# Designing a minibinder against a bacterial DUF6917 domain-containing protein

Target sequence: METLRYSAKRHVEGQLVYVLHTRTDERWMHLEDVPSRALLAGEIHELALSINDDLKPTAGVRDVVYIGFFEITVAGIADVGDEVWAGDVHLGDLAGFDFVHMPNHLNVVLSTNQAATGAEMGFDVGTSIRFRTPEGSVLPNVGPRDA

Starting binder: SVRELISRVRTFLDKVRNSGDIDDIEEALEVIRILVKALEEELENDDNSDEDRKILFELMDELIWAAVDLIKSNGMSARDFREFVADV

Predicted complex (target, then binder):
């Protein structure tokens, strides 16, 4: 059993290539049943926030606040629950991926407590985007819990 | 004027949304590029109201999403999108 795979993964890094300006409560996204995904250098994806602590794979999302499009510069694994940072700002935690625009790009959706658009945050093209394993991530027990 | 620009962008977006009116995807993407640049220039005008600035931002984002839809609908790649965004 690979109990240390999260601690050994490469963390995704990228940068904004287009800053978005709007929010909506009329967008319908569906977070795919995909809790983990490899992101490759050169890919461009859309980054959005939602104020909802219960978001997880398979959830529907109606209310989103857009950050921008970002290009991957360091390939790695993005896991639901990863912290996502723009520069020194913790934007939120990865909640899931919406595939409505595939194969062109993913919608990468973060859960957050306070949302602002990329423009309201004052981000620019080139702002770093970094995925990080949360501090205190606990390795799961081997197999199902104590049957 | 800002009213004329808003009307022009909305007319274009309505045309694209009705789908059967777009015969040349490269021409449509070029129009999007032109309109986004015009909106960016208008946003530099300090005389616009907060309400008009919000509309300009909304139209700019709608144009970018329309470009994504056009690219996707015509089997173009993520590289094509990256090149389009780099030119905007």
């Amino acid at each position: 059993m690979e109990t240390l795979r999260y601690s050994a993964k490469r963390h995704v890094e990228g940068q904004l290539v287009y800053v978005l300006h709007t929010r909506t409560d009329e967008r319908w996204m569906h977070l795919e049943d995909v809790p983990s995904r490899a992101l490759l250098a050169g890919e461009i994806h859309e980054l959005a926030l939602s104020i909802n602590d219960d978001l997880k794979p398979t959830a529907g999302v109606r209310d989103v606040v857009y950050i921008g499009f970002f290009e991957i510069t360091v390939a790695g694994i993005a896991d639901v629950g990863d912290e996502v940072w723009a520069g020194d700002v913790h934007l939120g935690d990865l909640a899931g991926f919406d595939f409505v625009h595939m194969p062109n790009h993913l919608n990468v959706v973060l859960s957050t407590n306070q949302a602002a658009t990329g423009a309201e945050m004052g981000f620019d093209v080139g702002t770093s985007i970094r995925f990080r394993t949360p501090e205190g991530s606990v390795l799961p027990n081997v197999g199902p819990r104590d049957a | 004027s800002v009213r004329e620009l808003i009307s022009r962008v909305r007319t274009f977006l309505d045309k694209v949304r009705n789908s059967g009116d777009i015969d040349d995807i490269e021409e449509a993407l070029e129009v999007i590029r032109i309109l986004v640049k015009a909106l960016e220039e208008e946003l530099e005008n300090d005389d616009n109201s907060d309400e008009d600035r919000k509309i300009l931002f909304e139209l700019m984002d709608e144009l970018i999403w329309a470009a994504v839809d056009l690219i996707k609908s015509n089997g173009m790649s993520a590289r094509d999108f990256r090149e389009f965004v780099a030119d905007v």

All structures and binding changes here are computed predictions, unconfirmed by measurement.

## Design 1: D61Y

Does D61Y outperform the starting binder?

Prediction: No, it underperforms by a wide margin. On the binder's third helix, Asp61 hydrogen-bonds to the backbone and side chains of target His21 and Thr22. Tyrosine bonds to target Glu46 and His101 instead, and the binder shifts, pulling its Trp65 away from target Glu46 and Tyr66. The bulky ring probably cannot reproduce the compact carboxylate's network.

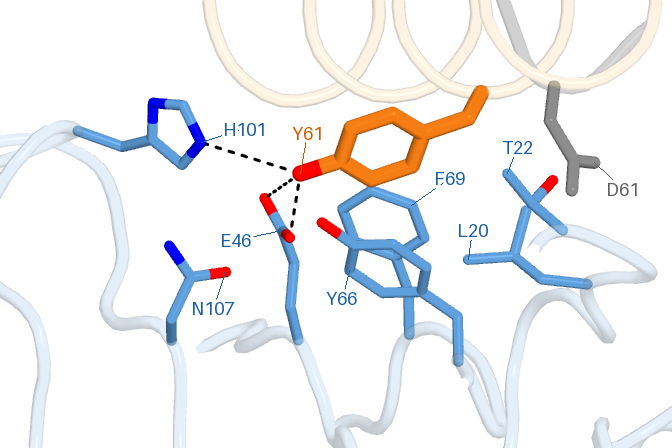
D61Y near target Leu20, Thr22, Glu46 and His101, with the old side chain gray, the new one orange and target residues blue. Here and below, any dashes link polar atoms that lie close in one sampled model; only those that persist from model to model count as bonds in the text.

## Design 2: F57H

What is the net effect of F57H on binding?

Prediction: No net effect, so the starting binder remains the incumbent. Histidine rests against target His21 on behalf of the third helix, as Phe57 does, suggesting that this contact tolerates a polar ring.

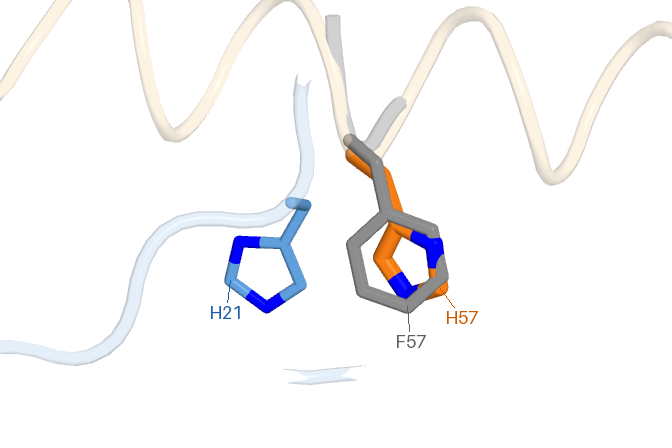
F57H beside target His21.

## Design 3: V36T

What does V36T do to binding?

Prediction: Nothing notable. Val36, on the binder's second helix, only grazes target Tyr18. The similarly shaped threonine does likewise, so its hydroxyl probably has little to influence.

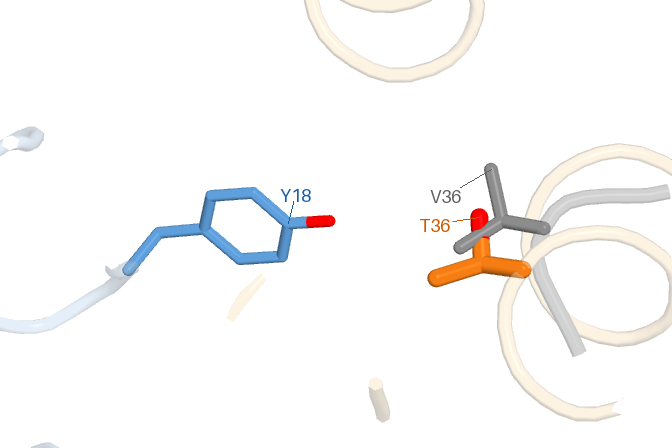
V36T near target Tyr18.

## Design 4: R82V

Does R82V bind better than the incumbent?

Prediction: No, it does far worse. Arg82, on the binder's fourth helix, lies against target Ile44 and forms a salt bridge with target Glu71. Short, uncharged valine keeps neither interaction. The binder docks differently, with Val82 merely brushing target Val17, Tyr18 and Val125.

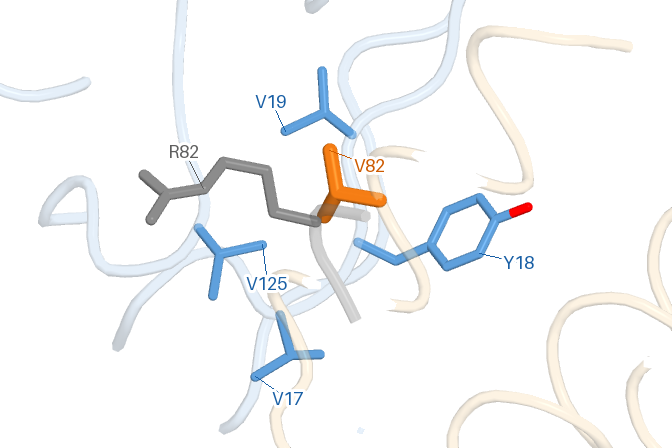
R82V near target Val17, Tyr18 and Val125, with the old binder overlaid on the new pose.

## Design 5: R82A

What is the net effect on binding when the incumbent receives R82A?

Prediction: A large net loss. Alanine finds no stable contact, and the pose again changes. Both small replacements fare badly, suggesting that arginine's reach and charge help orient the binder.

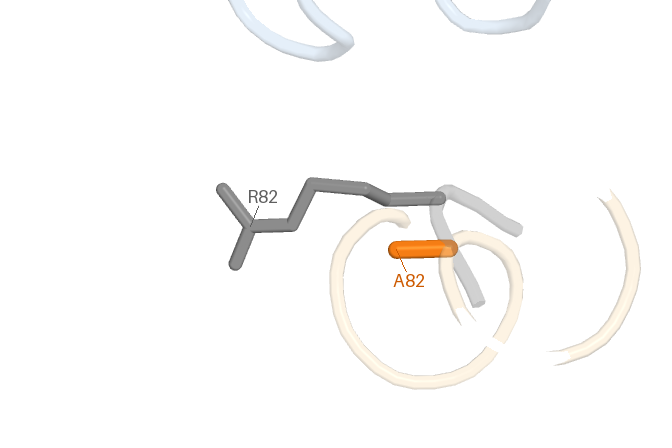
R82A, with the old binder overlaid on the new pose and no target residue close enough to draw.

## Design 6: F81S

What does F81S do to binding?

Prediction: It weakens binding. Phe81, also on the fourth helix, covers target Ile44 and Phe69, a hydrophobic patch that small, polar serine is poorly suited to bury. The binder adopts another pose, where Ser81 only skims target Val17 and Val125.

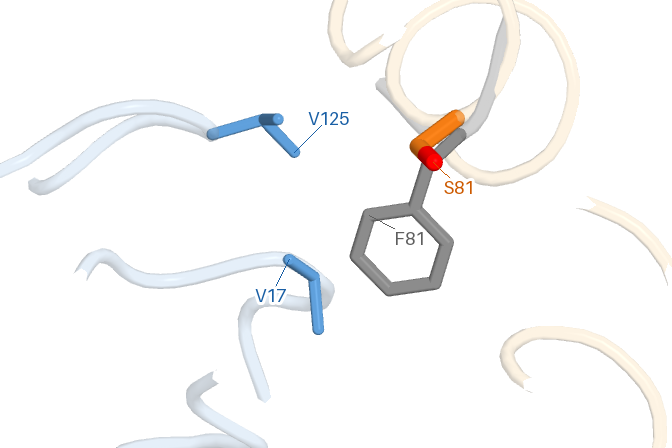
F81S near target Val17 and Val125, with the old binder overlaid on the new pose.

## Design 7: W65N

Does W65N outperform the incumbent?

Prediction: No, it falls far short. Trp65, on the binder's third helix, hydrogen-bonds to target Glu46 and leans on target Tyr66. Asparagine can donate hydrogen bonds but lacks the broad ring, which may be the problem. No reliable pose emerges, so its contacts are unknown.

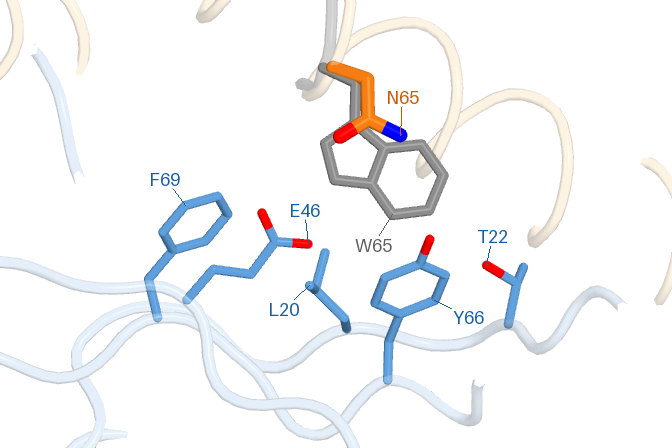
W65N overlaid on the earlier pose, near target Glu46, Tyr66 and Phe69.

## Design 8: E58D

What is the net effect of E58D on binding?

Prediction: No net effect. Glu58, on the binder's third helix, touches target Thr22. Aspartate preserves both the charge and the contact, so the extra length appears unnecessary.

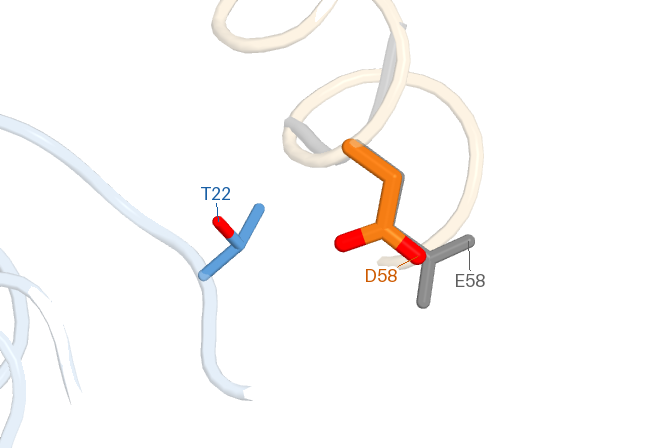
E58D beside target Thr22.

## Design 9: F81T

What does F81T do to binding?

Prediction: It greatly weakens binding. Threonine keeps Phe81's contact with target Ile44 but loses target Phe69, and the pose shifts. Together with the serine result, this suggests that the patch needs a large nonpolar side chain.

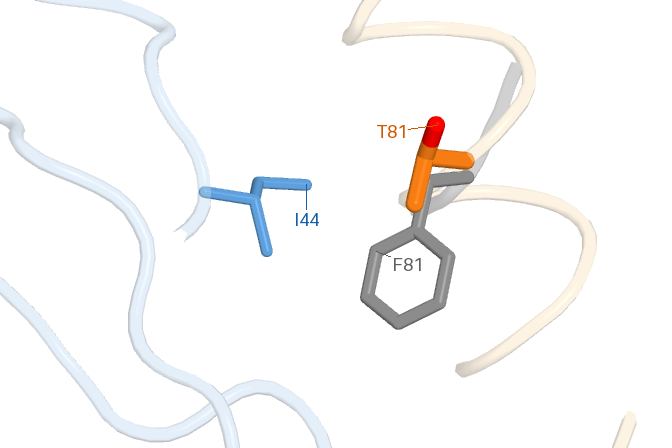
F81T beside target Ile44, with the old binder overlaid on the new pose.

## Design 10: F57D

Does F57D bind better than the incumbent?

Prediction: No, they perform alike. Aspartate contacts target His21 just as phenylalanine does, so even a small, charged residue seems acceptable here.

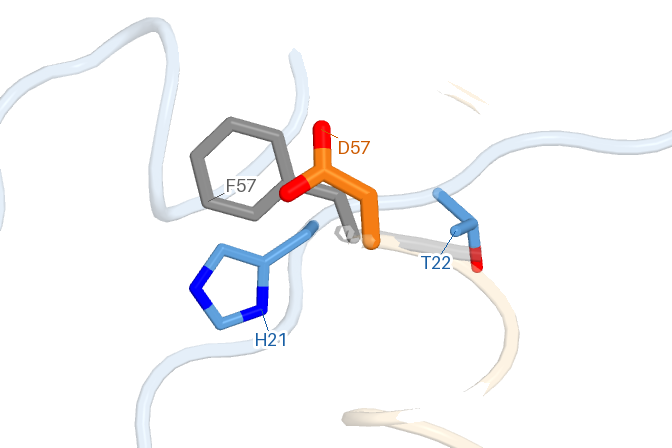
F57D near target His21 and Thr22.

## Design 11: F57M

What is the net effect of F57M on binding?

Prediction: A net gain, making this design the incumbent. Methionine, like phenylalanine, sits against target His21. Its flexible chain may fit more snugly than phenylalanine, histidine or aspartate, but the contacts alone do not explain the gain.

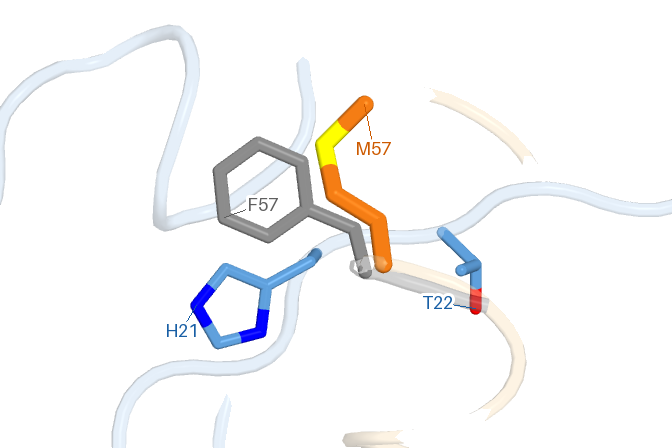
F57M near target His21 and Thr22.

## Design 12: V85L

What does V85L do to binding?

Prediction: It strengthens binding, and the replacement joins F57M in the incumbent. This fourth-helix position meets target Tyr18 both before and after the change. Leucine's longer hydrocarbon chain plausibly fills the space beside the ring better.

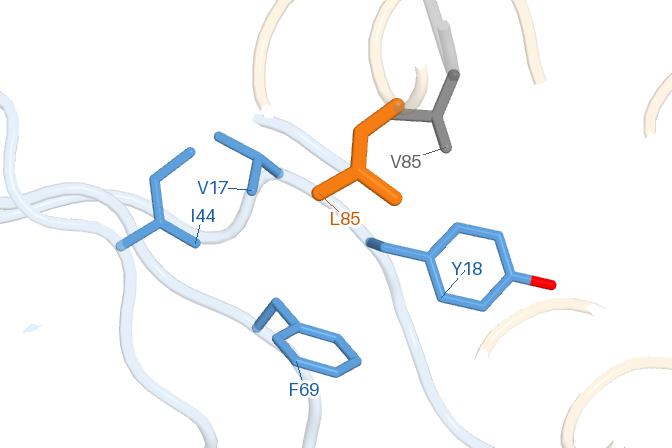
V85L near target Val17, Tyr18, Ile44 and Phe69.

## Design 13: W65H

Does W65H outperform the incumbent?

Prediction: No, it underperforms badly. In the incumbent, Trp65 nestles among target Leu20, Thr22, Tyr66 and Phe69 while hydrogen-bonding to target Glu46. Histidine makes only glancing contact with Glu46 and Phe69. It too has a ring NH, but is apparently too small for the site.

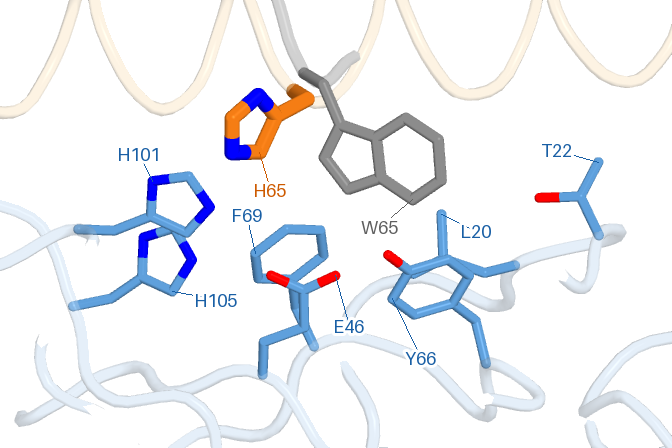
W65H near target Leu20, Thr22, Glu46, Tyr66 and Phe69.

## Design 14: W65I

What is the net effect of W65I on binding?

Prediction: A large net loss. Of tryptophan's partners, isoleucine retains only target Phe69, and it cannot hydrogen-bond to target Glu46. New contacts from binder Glu58 to target Thr22 and binder Ser73 to target Asn104 do not compensate. The replacements at 65 together suggest a need for tryptophan's size, probably along with its hydrogen-bond donor.

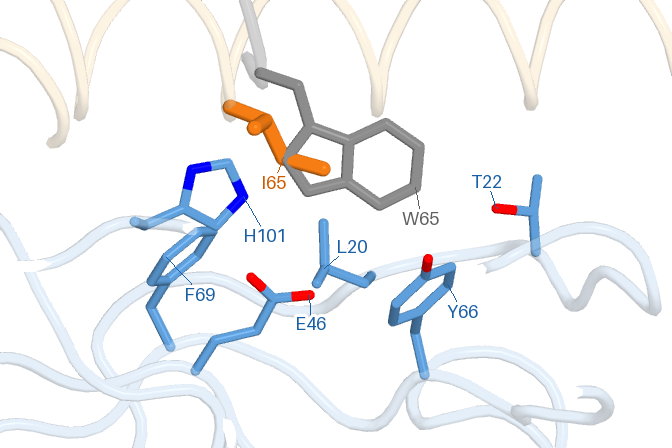
W65I near target Leu20, Thr22, Glu46, Tyr66 and Phe69.

## Design 15: D61Y

What does D61Y do to binding now that F57M and V85L are present?

Prediction: It again weakens binding sharply. The incumbent's Asp61 still hydrogen-bonds to target His21 and Thr22, whereas the tyrosine design yields no trustworthy pose. The two earlier gains apparently cannot offset removing that aspartate.

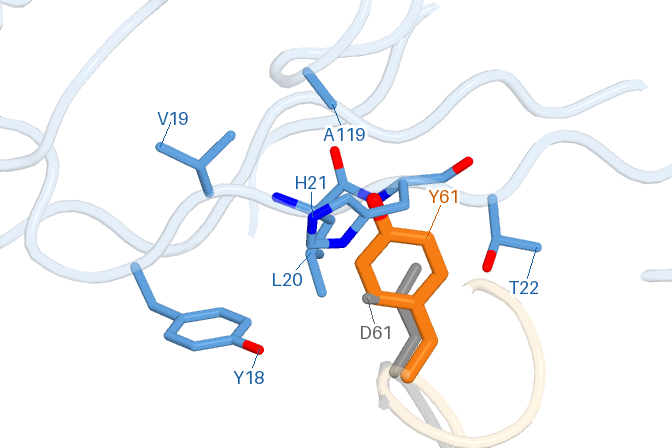
D61Y overlaid on the earlier pose, near target Leu20, His21 and Thr22.

## Design 16: V68A

Does V68A bind better than the incumbent?

Prediction: Yes, it outperforms, and V68A is carried forward with F57M and V85L. Val68, on the binder's third helix, presses against target Phe69 and His105, while alanine just grazes target Asn104. Losing contacts does not itself explain a gain. Alanine may relieve crowding or stabilize the helix.

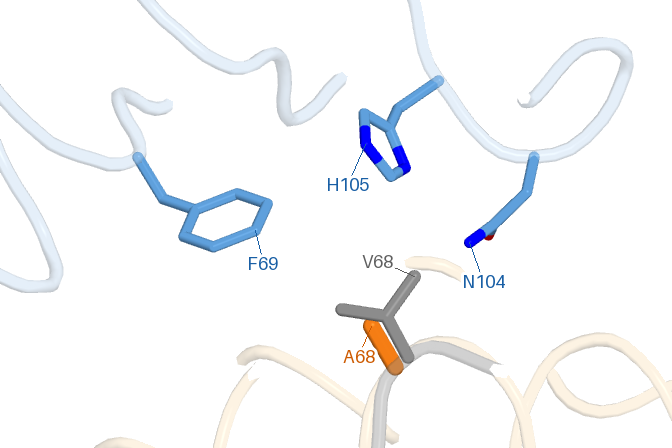
V68A near target Phe69, Asn104 and His105.

## Design 17: I64T

What is the net effect of I64T on binding?

Prediction: A net loss. Ile64, on the binder's third helix, lies against target Tyr18 and Phe69. Threonine adds a hydrogen bond to Tyr18 but gives up Phe69. Binder Leu85 also loses target Val17, while binder Val88 picks up Tyr18. Nonpolar coverage seems worth more here than the new bond.

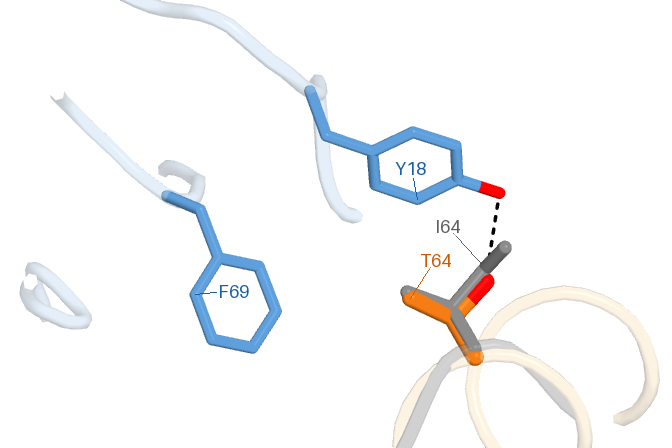
I64T beside target Tyr18 and Phe69.

## Design 18: K72R

What does K72R do to binding?

Prediction: Nothing notable, so the incumbent keeps lysine. Lys72, on the binder's third helix, hydrogen-bonds to the backbone of target His101 and Met102 and touches target Asn104. Arginine loses those bonds but rests against His101 and Asn104, apparently an even trade.

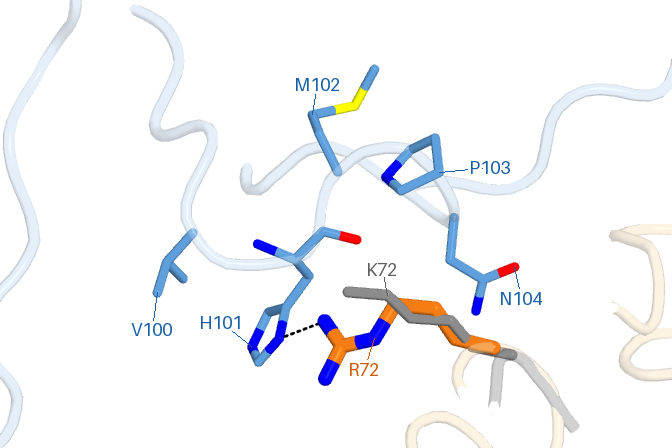
K72R near target His101, Met102 and Asn104.

## What this target wants from a binder

The best design combines F57M, V85L and V68A. It is predicted to bind far better than the starting binder, with a confidently modelled interface.

Final binder: SVRELISRVRTFLDKVRNSGDIDDIEEALEVIRILVKALEEELENDDNSDEDRKILMELMDELIWAAADLIKSNGMSARDFREFLADV

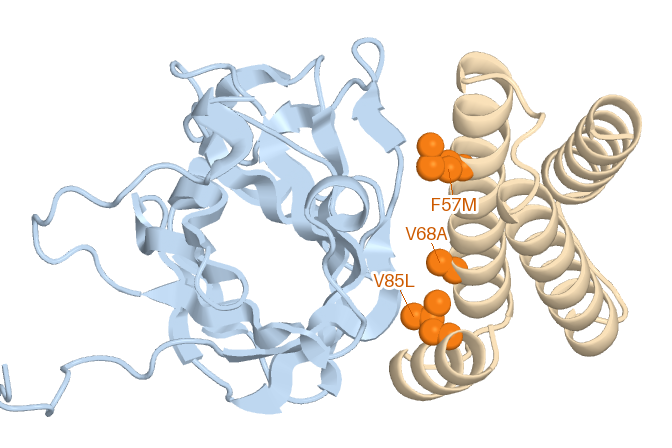
The final complex, with the target pale blue, the binder pale orange and the changed side chains as orange spheres.

The predictions favor an interface carried by the binder's third and fourth helices. Its main anchors are a compact Asp61 hydrogen-bonding to target His21 and Thr22, a broad Trp65 filling the site beside target Glu46, and a long, positive Arg82 reaching target Glu71. Between them, binder Ile64, Phe81 and Leu85 supply substantial nonpolar side chains to cover target Val17, Tyr18, Ile44 and Phe69.

Elsewhere on the binder, the predictions prefer alanine to valine at 68 and methionine at the otherwise tolerant position 57. Conservative replacements at 36, 58 and 72 make little difference. They argue against tyrosine at 61, smaller residues at 65 or 82, and small polar residues at 64 or 81, even where a new hydrogen bond forms.